# Nanobody recognition of a KfrA N-terminal domain protein

The target was a KfrA N-terminal DNA-binding domain-containing protein from Methylobacteriaceae.

Target sequence: MRLNPDLRTKQPESRAMTTVATASRYARRLVEVEARTTGQPVKEVAKHVAARLRQPYGSIWGLLFRAPKTVSAELLVALQEAVERQVRLEIQALENELLAVRLGALRRDDRALEEIEAGIAGLKARLAASQEVAR

Starting nanobody, numbered sequentially along the chain: QVQLQESGGGLVQAGGSLRLSCAASGTTSRIYGSGWYRQAPGKQREWVAGISFGGDTRYADFVKGRFTISRDNAKNTVFLQMNSLKPEDTAVYYCNRRNIIGSGGTDPWGKGTQVTVSS

Predicted complex (target, then binder):
Amino acid sequence: MRLNPDLRTKQPESRAMTTVATASRYARRLVEVEARTTGQPVKEVAKHVAARLRQPYGSIWGLLFRAPKTVSAELLVALQEAVERQVRLEIQALENELLAVRLGALRRDDRALEEIEAGIAGLKARLAASQEVAR
Amino acid sequence: QVQLQESGGGLVQAGGSLRLSCAASGTTSRIYGSGWYRQAPGKQREWVAGISFGGDTRYADFVKGRFTISRDNAKNTVFLQMNSLKPEDTAVYYCNRRNIIGSGGTDPWGKGTQVTVSS
């Protein structure tokens, strides 16, 4: 009679730490982009993000500053969906800027164009990788 | 480079209203967020309101529904409508613009526009 391998019992902790790291990365991205673009202090942005996701402020704060041991599936999904939505808005904003330059509505600057194009490409790759995992 | 001009300040009685403007040249508002700040004499500059690149608005707690931030993309201008003004709102008001690319810091502060609310 075989017992389950020790590898199965060790995988949950390693996967849980990876899941928390992913959730923390998502929370930081949401909060940092909004704080940068609005100028609002990080603490207040975290409150806003938590309210928007219908999640407790303490859960968002913990992901930013406390390194929790676990994260709920509901919170991780909410964060992932919010990050994907934010990334799509960023791509649209950058594509609109690029179009405005190409149509002559904004001053042409080759270095700025390269940065915009690289930014779009990077964001699209991030979105494609996220959708591939979700299959 | 982005150049910012704040305007619309002045002297107003308590309970009155003012509309501040922040005009920017050389950018579109679609890839920049904006924030309004204020600094009273002898105090540190404090954040008042912000609008993200996606149009989401946020306000400091002391605003309590009295101020509204908005923008007009066609004019590349951000506004702060200030209603029910109180003497404690007296300060120099500054705007700032911030982009989502993160390729540099924030733009330099302008000279600001003075708001004075009399009792």
């Amino acid at each position: 009679m075989r017992l389950n391998p020790d590898l199965r019992t060790k995988q949950p902790e390693s996967r849980a730490m990876t899941t928390v790291a992913t959730a923390s990365r998502y929370a930081r991205r949401l909060v940092e982009v909004e704080a940068r673009t609005t100028g609002q202090p990080v603490k207040e942005v975290a409150k806003h993000v938590a309210a928007r996701l219908r999640q407790p402020y303490g859960s968002i704060w913990g992901l930013l500053f406390r390194a929790p041991k676990t994260v709920s599936a509901e919170l991780l999904v909410a964060l992932q969906e919010a990050v994907e939505r934010q990334v799509r808005l960023e791509i649209q904003a950058l594509e609109n800027e690029l179009l405005a330059v190409r149509l002559g509505a904004l001053r042409r600057d080759d270095r700025a164009l390269e940065e915009i194009e690289a930014g779009i490409a990077g964001l699209k790759a991030r979105l494609a990788a996220s959708q591939e995992v979700a299959r | 480079q982005v150049q910012l001009q704040e305007s619309g300040g002045g002297l107003v009685q308590a309970g009155g209203s003012l509309r501040l403007s922040c005009a920017a040249s050389g950018t579109t508002s679609r890839i920049y967020g904006s924030g309004w700040y204020r600094q009273a004499p002898g105090k540190q500059r404090e954040w008042v309101a912000g609008i993200s690149f996606g149009g989401d608005t946020r306000y400091a707690d002391f605003v309590k529904g009295r101020f509204t931030i908005s923008r007009d993309n066609a004019k590349n201008t951000v506004f702060l409508q200030m209603n029910s003004l109180k003497p404690e709102d007296t300060a120099v008001y500054y705007c700032n613009r911030r982009n989502i690319i993160g390729s540099g810091g924030t733009d330099p502060w302008g000279k600001g526009t003075q708001v004075t609310v009399s009792s």

All structures here were modelled, and every effect on binding is a prediction rather than a measurement.

## Variant 1

G33->L/S34->K/I100->V altered CDR1 and CDR3. G33 had grazed target T37, S34 had shared a backbone hydrogen bond with it, and I100 had packed on target E90 with a backbone hydrogen bond to R36. In this mutant, predicted binding was diminished, and the starting design stayed the running best. No reliable pose emerged. Larger side chains at 33 and 34 may have crowded the close approach to T37.

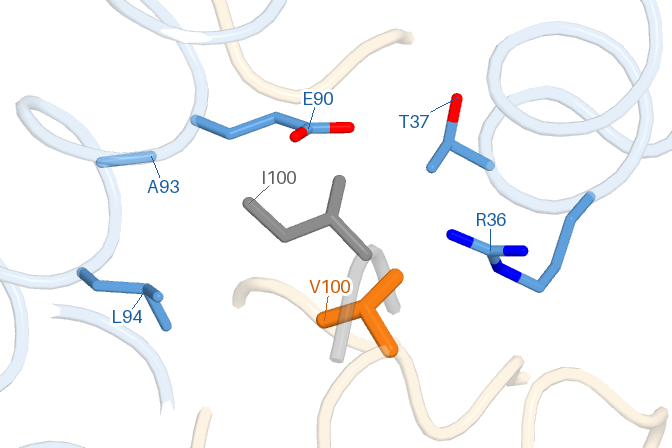
I100->V near target R36, E90 and L94, with the old side chain gray, the new one orange and target residues blue. Dashes in these pictures mark polar contacts in a single prediction; the description keeps to bonds found in a majority of the models.

## Variant 2

In F53->L/N99->R, the CDR2 phenylalanine had rested on target T37, L89 and E90, and the CDR3 asparagine had only brushed R36. The modelling read as a probable gain in affinity, and both mutations were carried forward. L53 kept T37 and E90 but lost L89, while R99 made a backbone hydrogen bond to R36. That bond may have outweighed the lost packing, although neither mutation was tested alone.

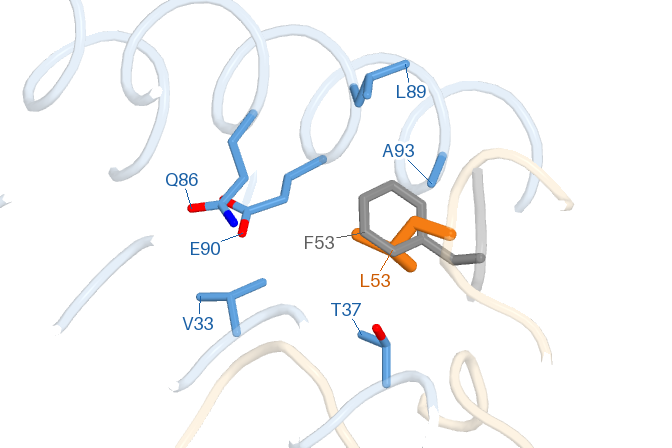
F53->L among target T37, L89, E90 and A93.

## Variant 3

Y32->F/R98->F/G105->W introduced aromatic side chains into CDR1 and CDR3. Y32 had packed on target A93 and E97, R98 had lain against R36, and G105 had lacked a stable contact. The modelled interface was likely far worse than that of the running best, which was retained. Without a dependable pose, the lost hydroxyl, lost charge and added bulk could not be told apart as causes.

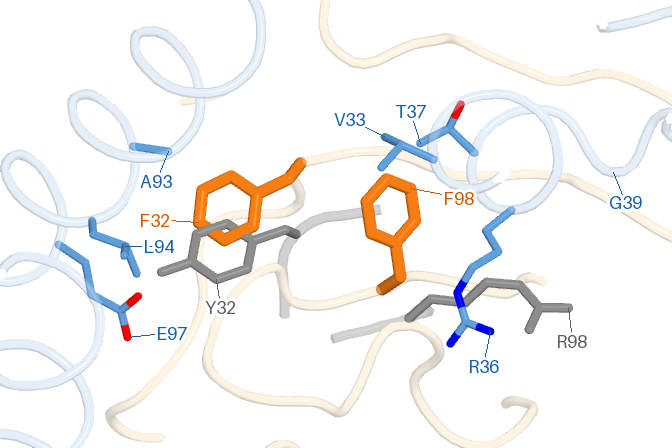
Y32->F/R98->F with target R36, T37, A93 and E97.

## Variant 4

S34->T/G50->R changed the serine whose backbone bonded to target T37 and a CDR2 glycine that skimmed T38. Predicted affinity relative to the running best fell steeply, and the variant was dropped. Its placement was uncertain. Both sites lay against the end of a target helix, where a branched threonine or long arginine plausibly lacked room.

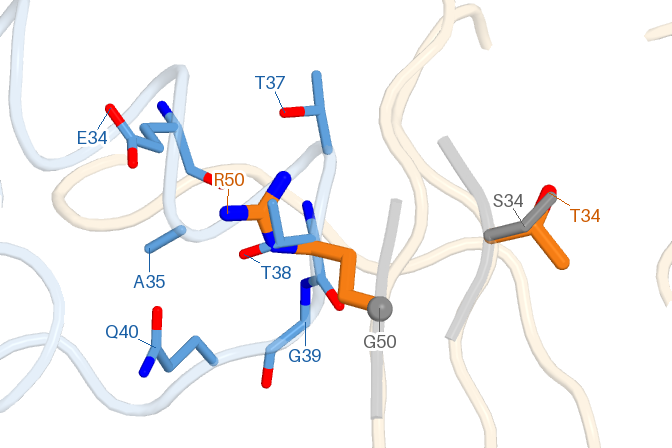
S34->T/G50->R laid onto the earlier design's pose, beside target T37, T38 and G39.

## Variant 5

R30->L removed a CDR1 arginine that had formed a salt bridge with target E115. Set against the running best, its computed affinity came out about even, and it was not adopted. L30 lightly touched target L94 and E97, while binder R99 took over the bridge to E115. One arginine apparently compensated for the other.

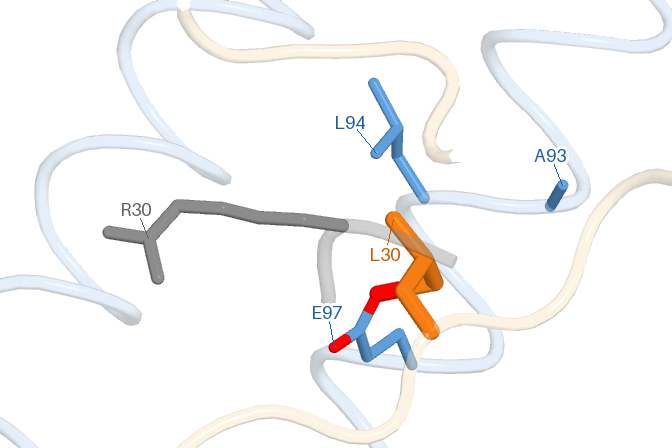
R30->L near target A93, L94 and E97, with the old binder laid onto the new pose.

## Variant 6

S29->Y/I31->V/S52->T spanned CDR1 and CDR2. S29 had made a backbone hydrogen bond to target E97 and packed on I116, I31 had grazed E97, and S52 had brushed T37 and T38. The predicted effect was to strengthen binding, and all three were kept. Y29 packed on target E97 and L106, T52 packed on E34 and T38, and V31 made no lasting contact. Binder R99 also gained a salt bridge with E115. The aromatic ring and threonine's extra methyl group may both have improved the fit.

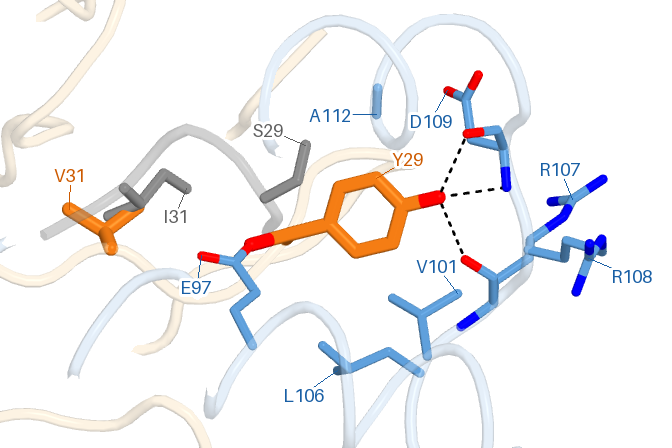
S29->Y/I31->V with target E97, L106 and R108.

## Variant 7

R30->L/L53->F revisited two positions. R30 now had a backbone hydrogen bond to target E97, and L53 lay on L89 and E90. Predicted binding of the mutant was enhanced, making it the running best. L30 preserved the backbone bond and packed on E97 and L106, F53 extended its coverage to A93, and framework W47 gained packing on target P41. Since R30->L alone had been neutral, the ring was a plausible contributor, but the background had also changed.

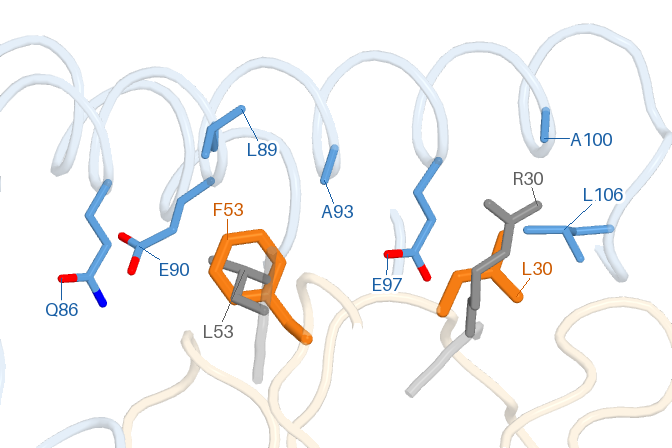
R30->L/L53->F with target L89, E90, A93, E97 and L106.

## Variant 8

L30->Y/G33->R/R58->H replaced the leucine on target E97 and L106, the glycine beside T37, and a well-connected CDR2 arginine. R58 had bridged to target E34, packed on Q40 and H48 and hydrogen-bonded to H48, despite the like charge of R52 nearby. The calculations pointed to a large loss in affinity, so none was kept. No convincing pose was found. A shorter, mostly neutral histidine would struggle to maintain that network, and position 33 may again have been crowded.

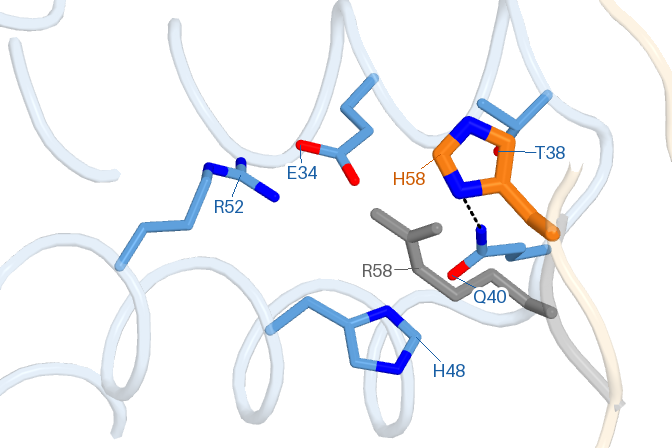
R58->H among target E34, Q40, H48 and R52.

## Variant 9

V31->T/G50->L/R99->S involved all three CDRs. V31 had by now settled on target A93 and L94, G50 skimmed T38, and R99 paired with E115. The predicted interface was likely much poorer than that of the running best, which stood. The complex could not be modelled reliably. A hydroxyl on a nonpolar patch, bulk at position 50 and the missing positive charge were all possible causes.

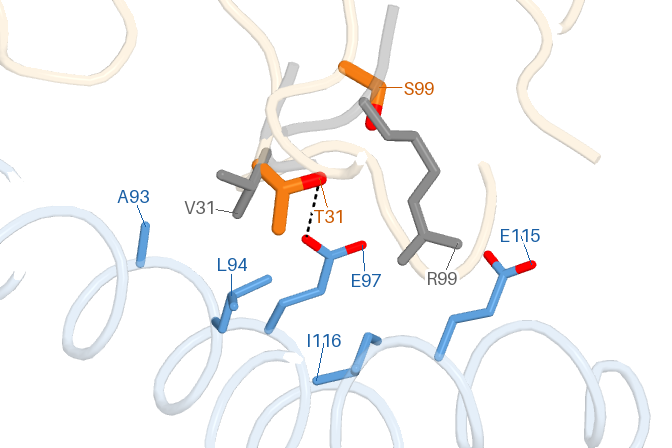
V31->T/R99->S with target A93, L94 and E115.

## Variant 10

G33->L/I101->F enlarged the glycine next to target T37 and the CDR3 isoleucine packed on L94, I116 and G119. Expected affinity fell far below that of the running best, and the pair was discarded. As with the earlier replacements of G33, no trustworthy pose resulted. This suggested a tight space there, though the rigid ring at 101 could also have interfered.

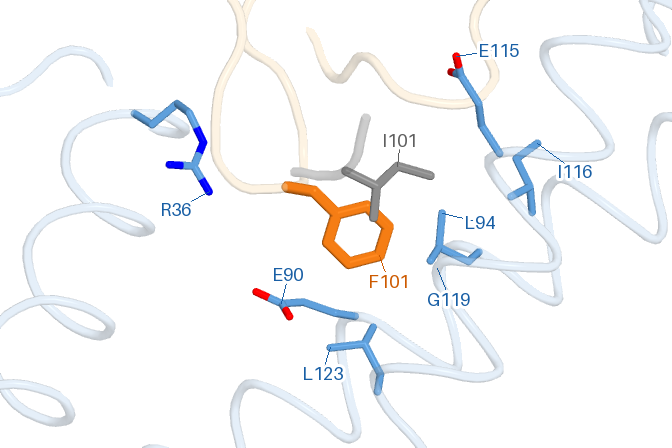
I101->F near target L94, I116 and G119.

## Variant 11

G35->T/T52->Y changed two neighbours of target T38: G35 had touched it lightly, and T52 had packed on both it and E34. In predicted affinity the variant came out far behind and was set aside. Both new residues packed on T38, and Y52 also on E34, but the pose shifted. Binder Y37 gained a hydrogen bond to the target G39 backbone and I101 reached E115, while S34 lost its backbone bond to T37 and W47 its packing on G39. The added bulk probably displaced the nanobody.

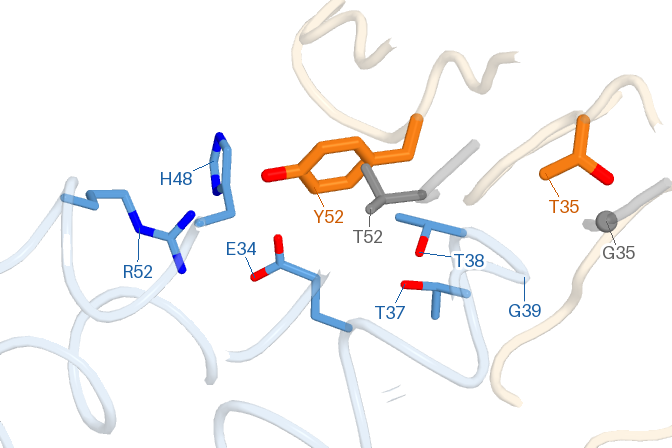
G35->T/T52->Y beside target E34, T37 and T38.

## Variant 12

In I51->Y/I101->V, the CDR2 isoleucine had grazed target T38, and the CDR3 isoleucine had spanned L94, I116 and G119. The computed effect was to weaken binding, leaving the running best unchanged. The pose moved, with Y51 forming a backbone bond to T38 and V101 keeping only L94. Binder Y37 and R99 gained hydrogen bonds to target G39 and R36, but R58 left Q40. The new bonds seemingly did not repay the lost packing.

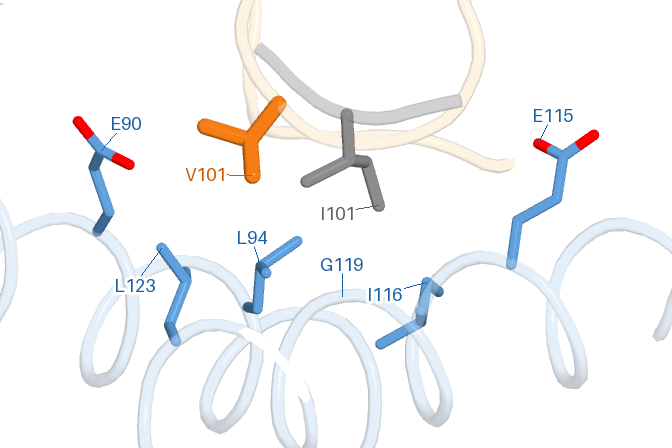
I101->V with target L94, I116 and G119.

## Variant 13

R98->S/R99->H removed both CDR3 arginines. R98 had packed on target R36 and T37 despite the charge it shared with R36, and R99 had bridged to E115. Predicted binding was sharply diminished, and the mutant was not pursued. It had no well-defined pose. Any relief of repulsion was presumably worth less than the packing and ion pair that the long side chains had supplied.

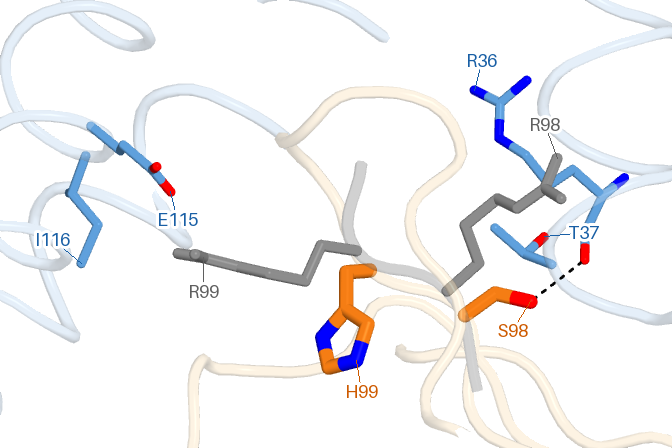
R98->S/R99->H with target R36, T37 and E115.

## Variant 14

V31->R/R98->P replaced the valine on target A93 and L94 and the arginine on R36 and T37. The models indicated a probable large loss in affinity, and the running best held. R31 found no stable partner, P98 retained only R36, and binder L30 lost target L106. A long charged residue seemed ill suited to the small nonpolar patch, and proline may have distorted CDR3.

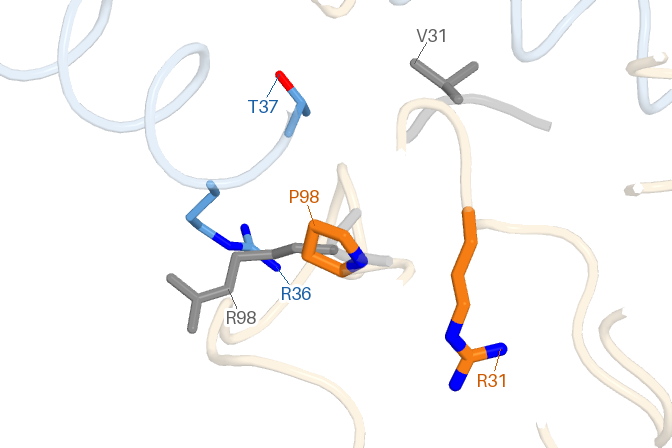
V31->R/R98->P near target R36 and T37, with the old binder laid onto the new pose.

## Variant 15

T52->S/R99->D/I100->L altered the residues that had engaged target E34 and T38, E115, and E90, respectively. The modelled interface was likely far inferior to that of the running best, and the variant was rejected. S52 merely brushed T37 and T38, and D99 grazed R36 with no bridge to E115. L100 kept E90 and added a backbone bond to R36. Among other adjustments, binder I101 traded target G119 for E115. Reversing the charge near a glutamate and removing the threonine methyl were plausible costs.

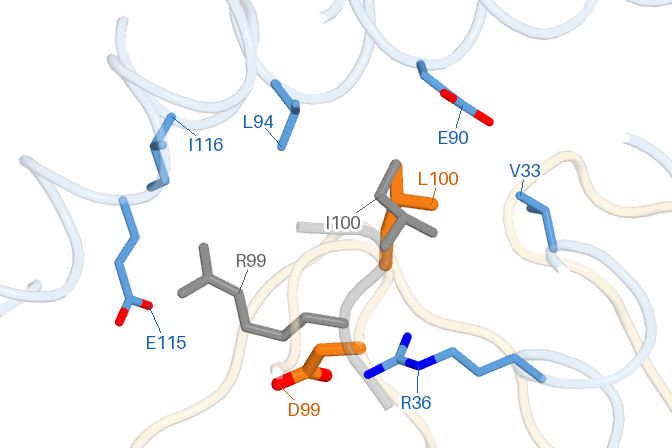
R99->D/I100->L with target R36, E90, L94 and E115.

## Variant 16

L30->F/V31->I/F53->L exchanged hydrophobic residues. L30 had contacted target E97 and L106, V31 A93 and L94, and F53 L89, E90 and A93. Relative to the running best, predicted affinity fell, and the mutations were not retained. F30 only grazed E97, I31 had no persistent contact, and L53 lost A93. Binder Y37 gained a bond to target G39, while I101 lost G119. Shape apparently mattered beyond hydrophobicity alone.

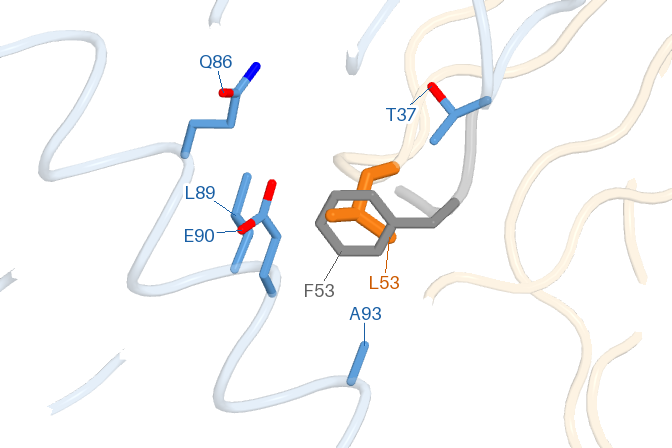
F53->L beside target L89, E90 and A93.

## Variant 17

V31->I/T52->D/R98->K changed the valine on target A93 and L94, the threonine on E34 and T38, and the arginine on R36 and T37. Its computed affinity came out far behind that of the running best, which remained in place. I31 just touched E97, D52 brushed T37 and T38, and K98 kept only R36, although binder Y29 gained packing on target E97, A112 and I116. Aspartate may have been repelled by E34, and lysine lacked arginine's broad, flat end.

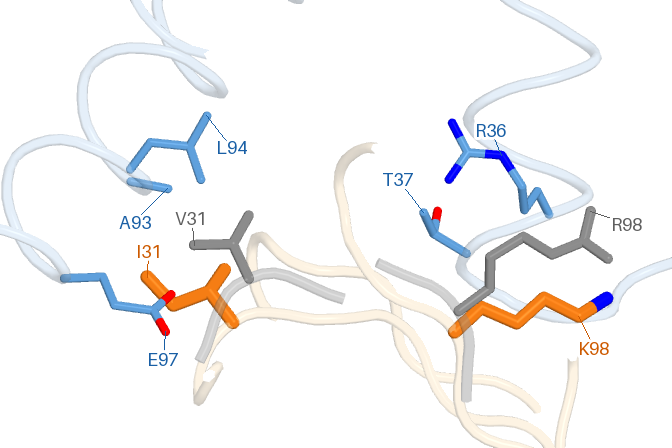
V31->I/R98->K with target R36, T37, A93, L94 and E97.

## Variant 18

G54->N added a side chain at a CDR2 position with no regular target contact. The mutation was predicted to strengthen binding and was kept. N54 only grazed target L89, but binder V31 gained packing on E97 and R99 a backbone bond to R36. The direct contact was too slight to explain the gain, which may have reflected a subtle change in the loop.

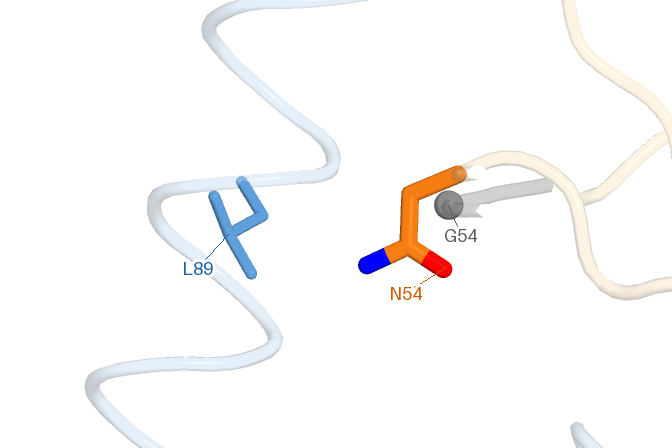
G54->N beside target L89.

## What the predictions favor

Variant 18 was the best design overall, with a confidently modelled interface and predicted binding far better than at the start. It carried S29->Y/R30->L/I31->V/S52->T/G54->N/N99->R.

Final sequence: QVQLQESGGGLVQAGGSLRLSCAASGTTYLVYGSGWYRQAPGKQREWVAGITFNGDTRYADFVKGRFTISRDNAKNTVFLQMNSLKPEDTAVYYCNRRRIIGSGGTDPWGKGTQVTVSS

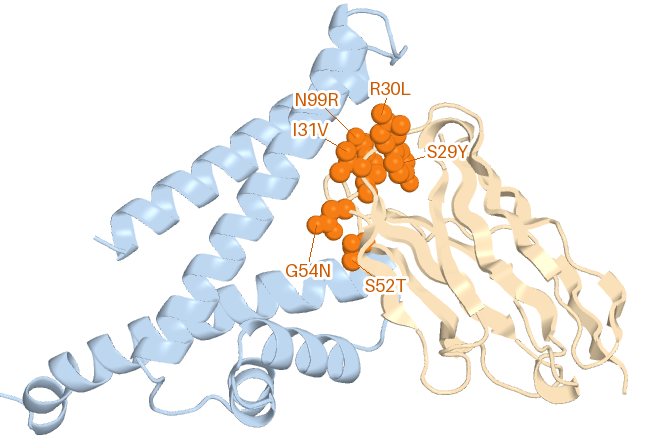
The whole final complex, with the target pale blue, the binder pale orange and side chains that differ from the start as orange spheres.

The predictions favored a close fit around target T37 to P41, held by hydrogen bonds from binder S34 and W47 and by packing from W47 and a compact threonine at 52. Along the target helix from L89 to E97, they favored fitted hydrophobic residues: phenylalanine at binder position 53, valine at 31, isoleucine at 100 and 101, and leucine at 30, which also reached target L106. Arginine suited binder positions 58 and 99, opposite target E34 and E115, and position 98, against R36 and T37. Asparagine was preferred to glycine at 54.

The models argued against enlarging binder G33, S34, G35 or G50, putting polar residues at 31 or acidic ones at 52 or 99, and replacing the three interface arginines. Most of these changes came in combination, so the evidence against any single one was indirect.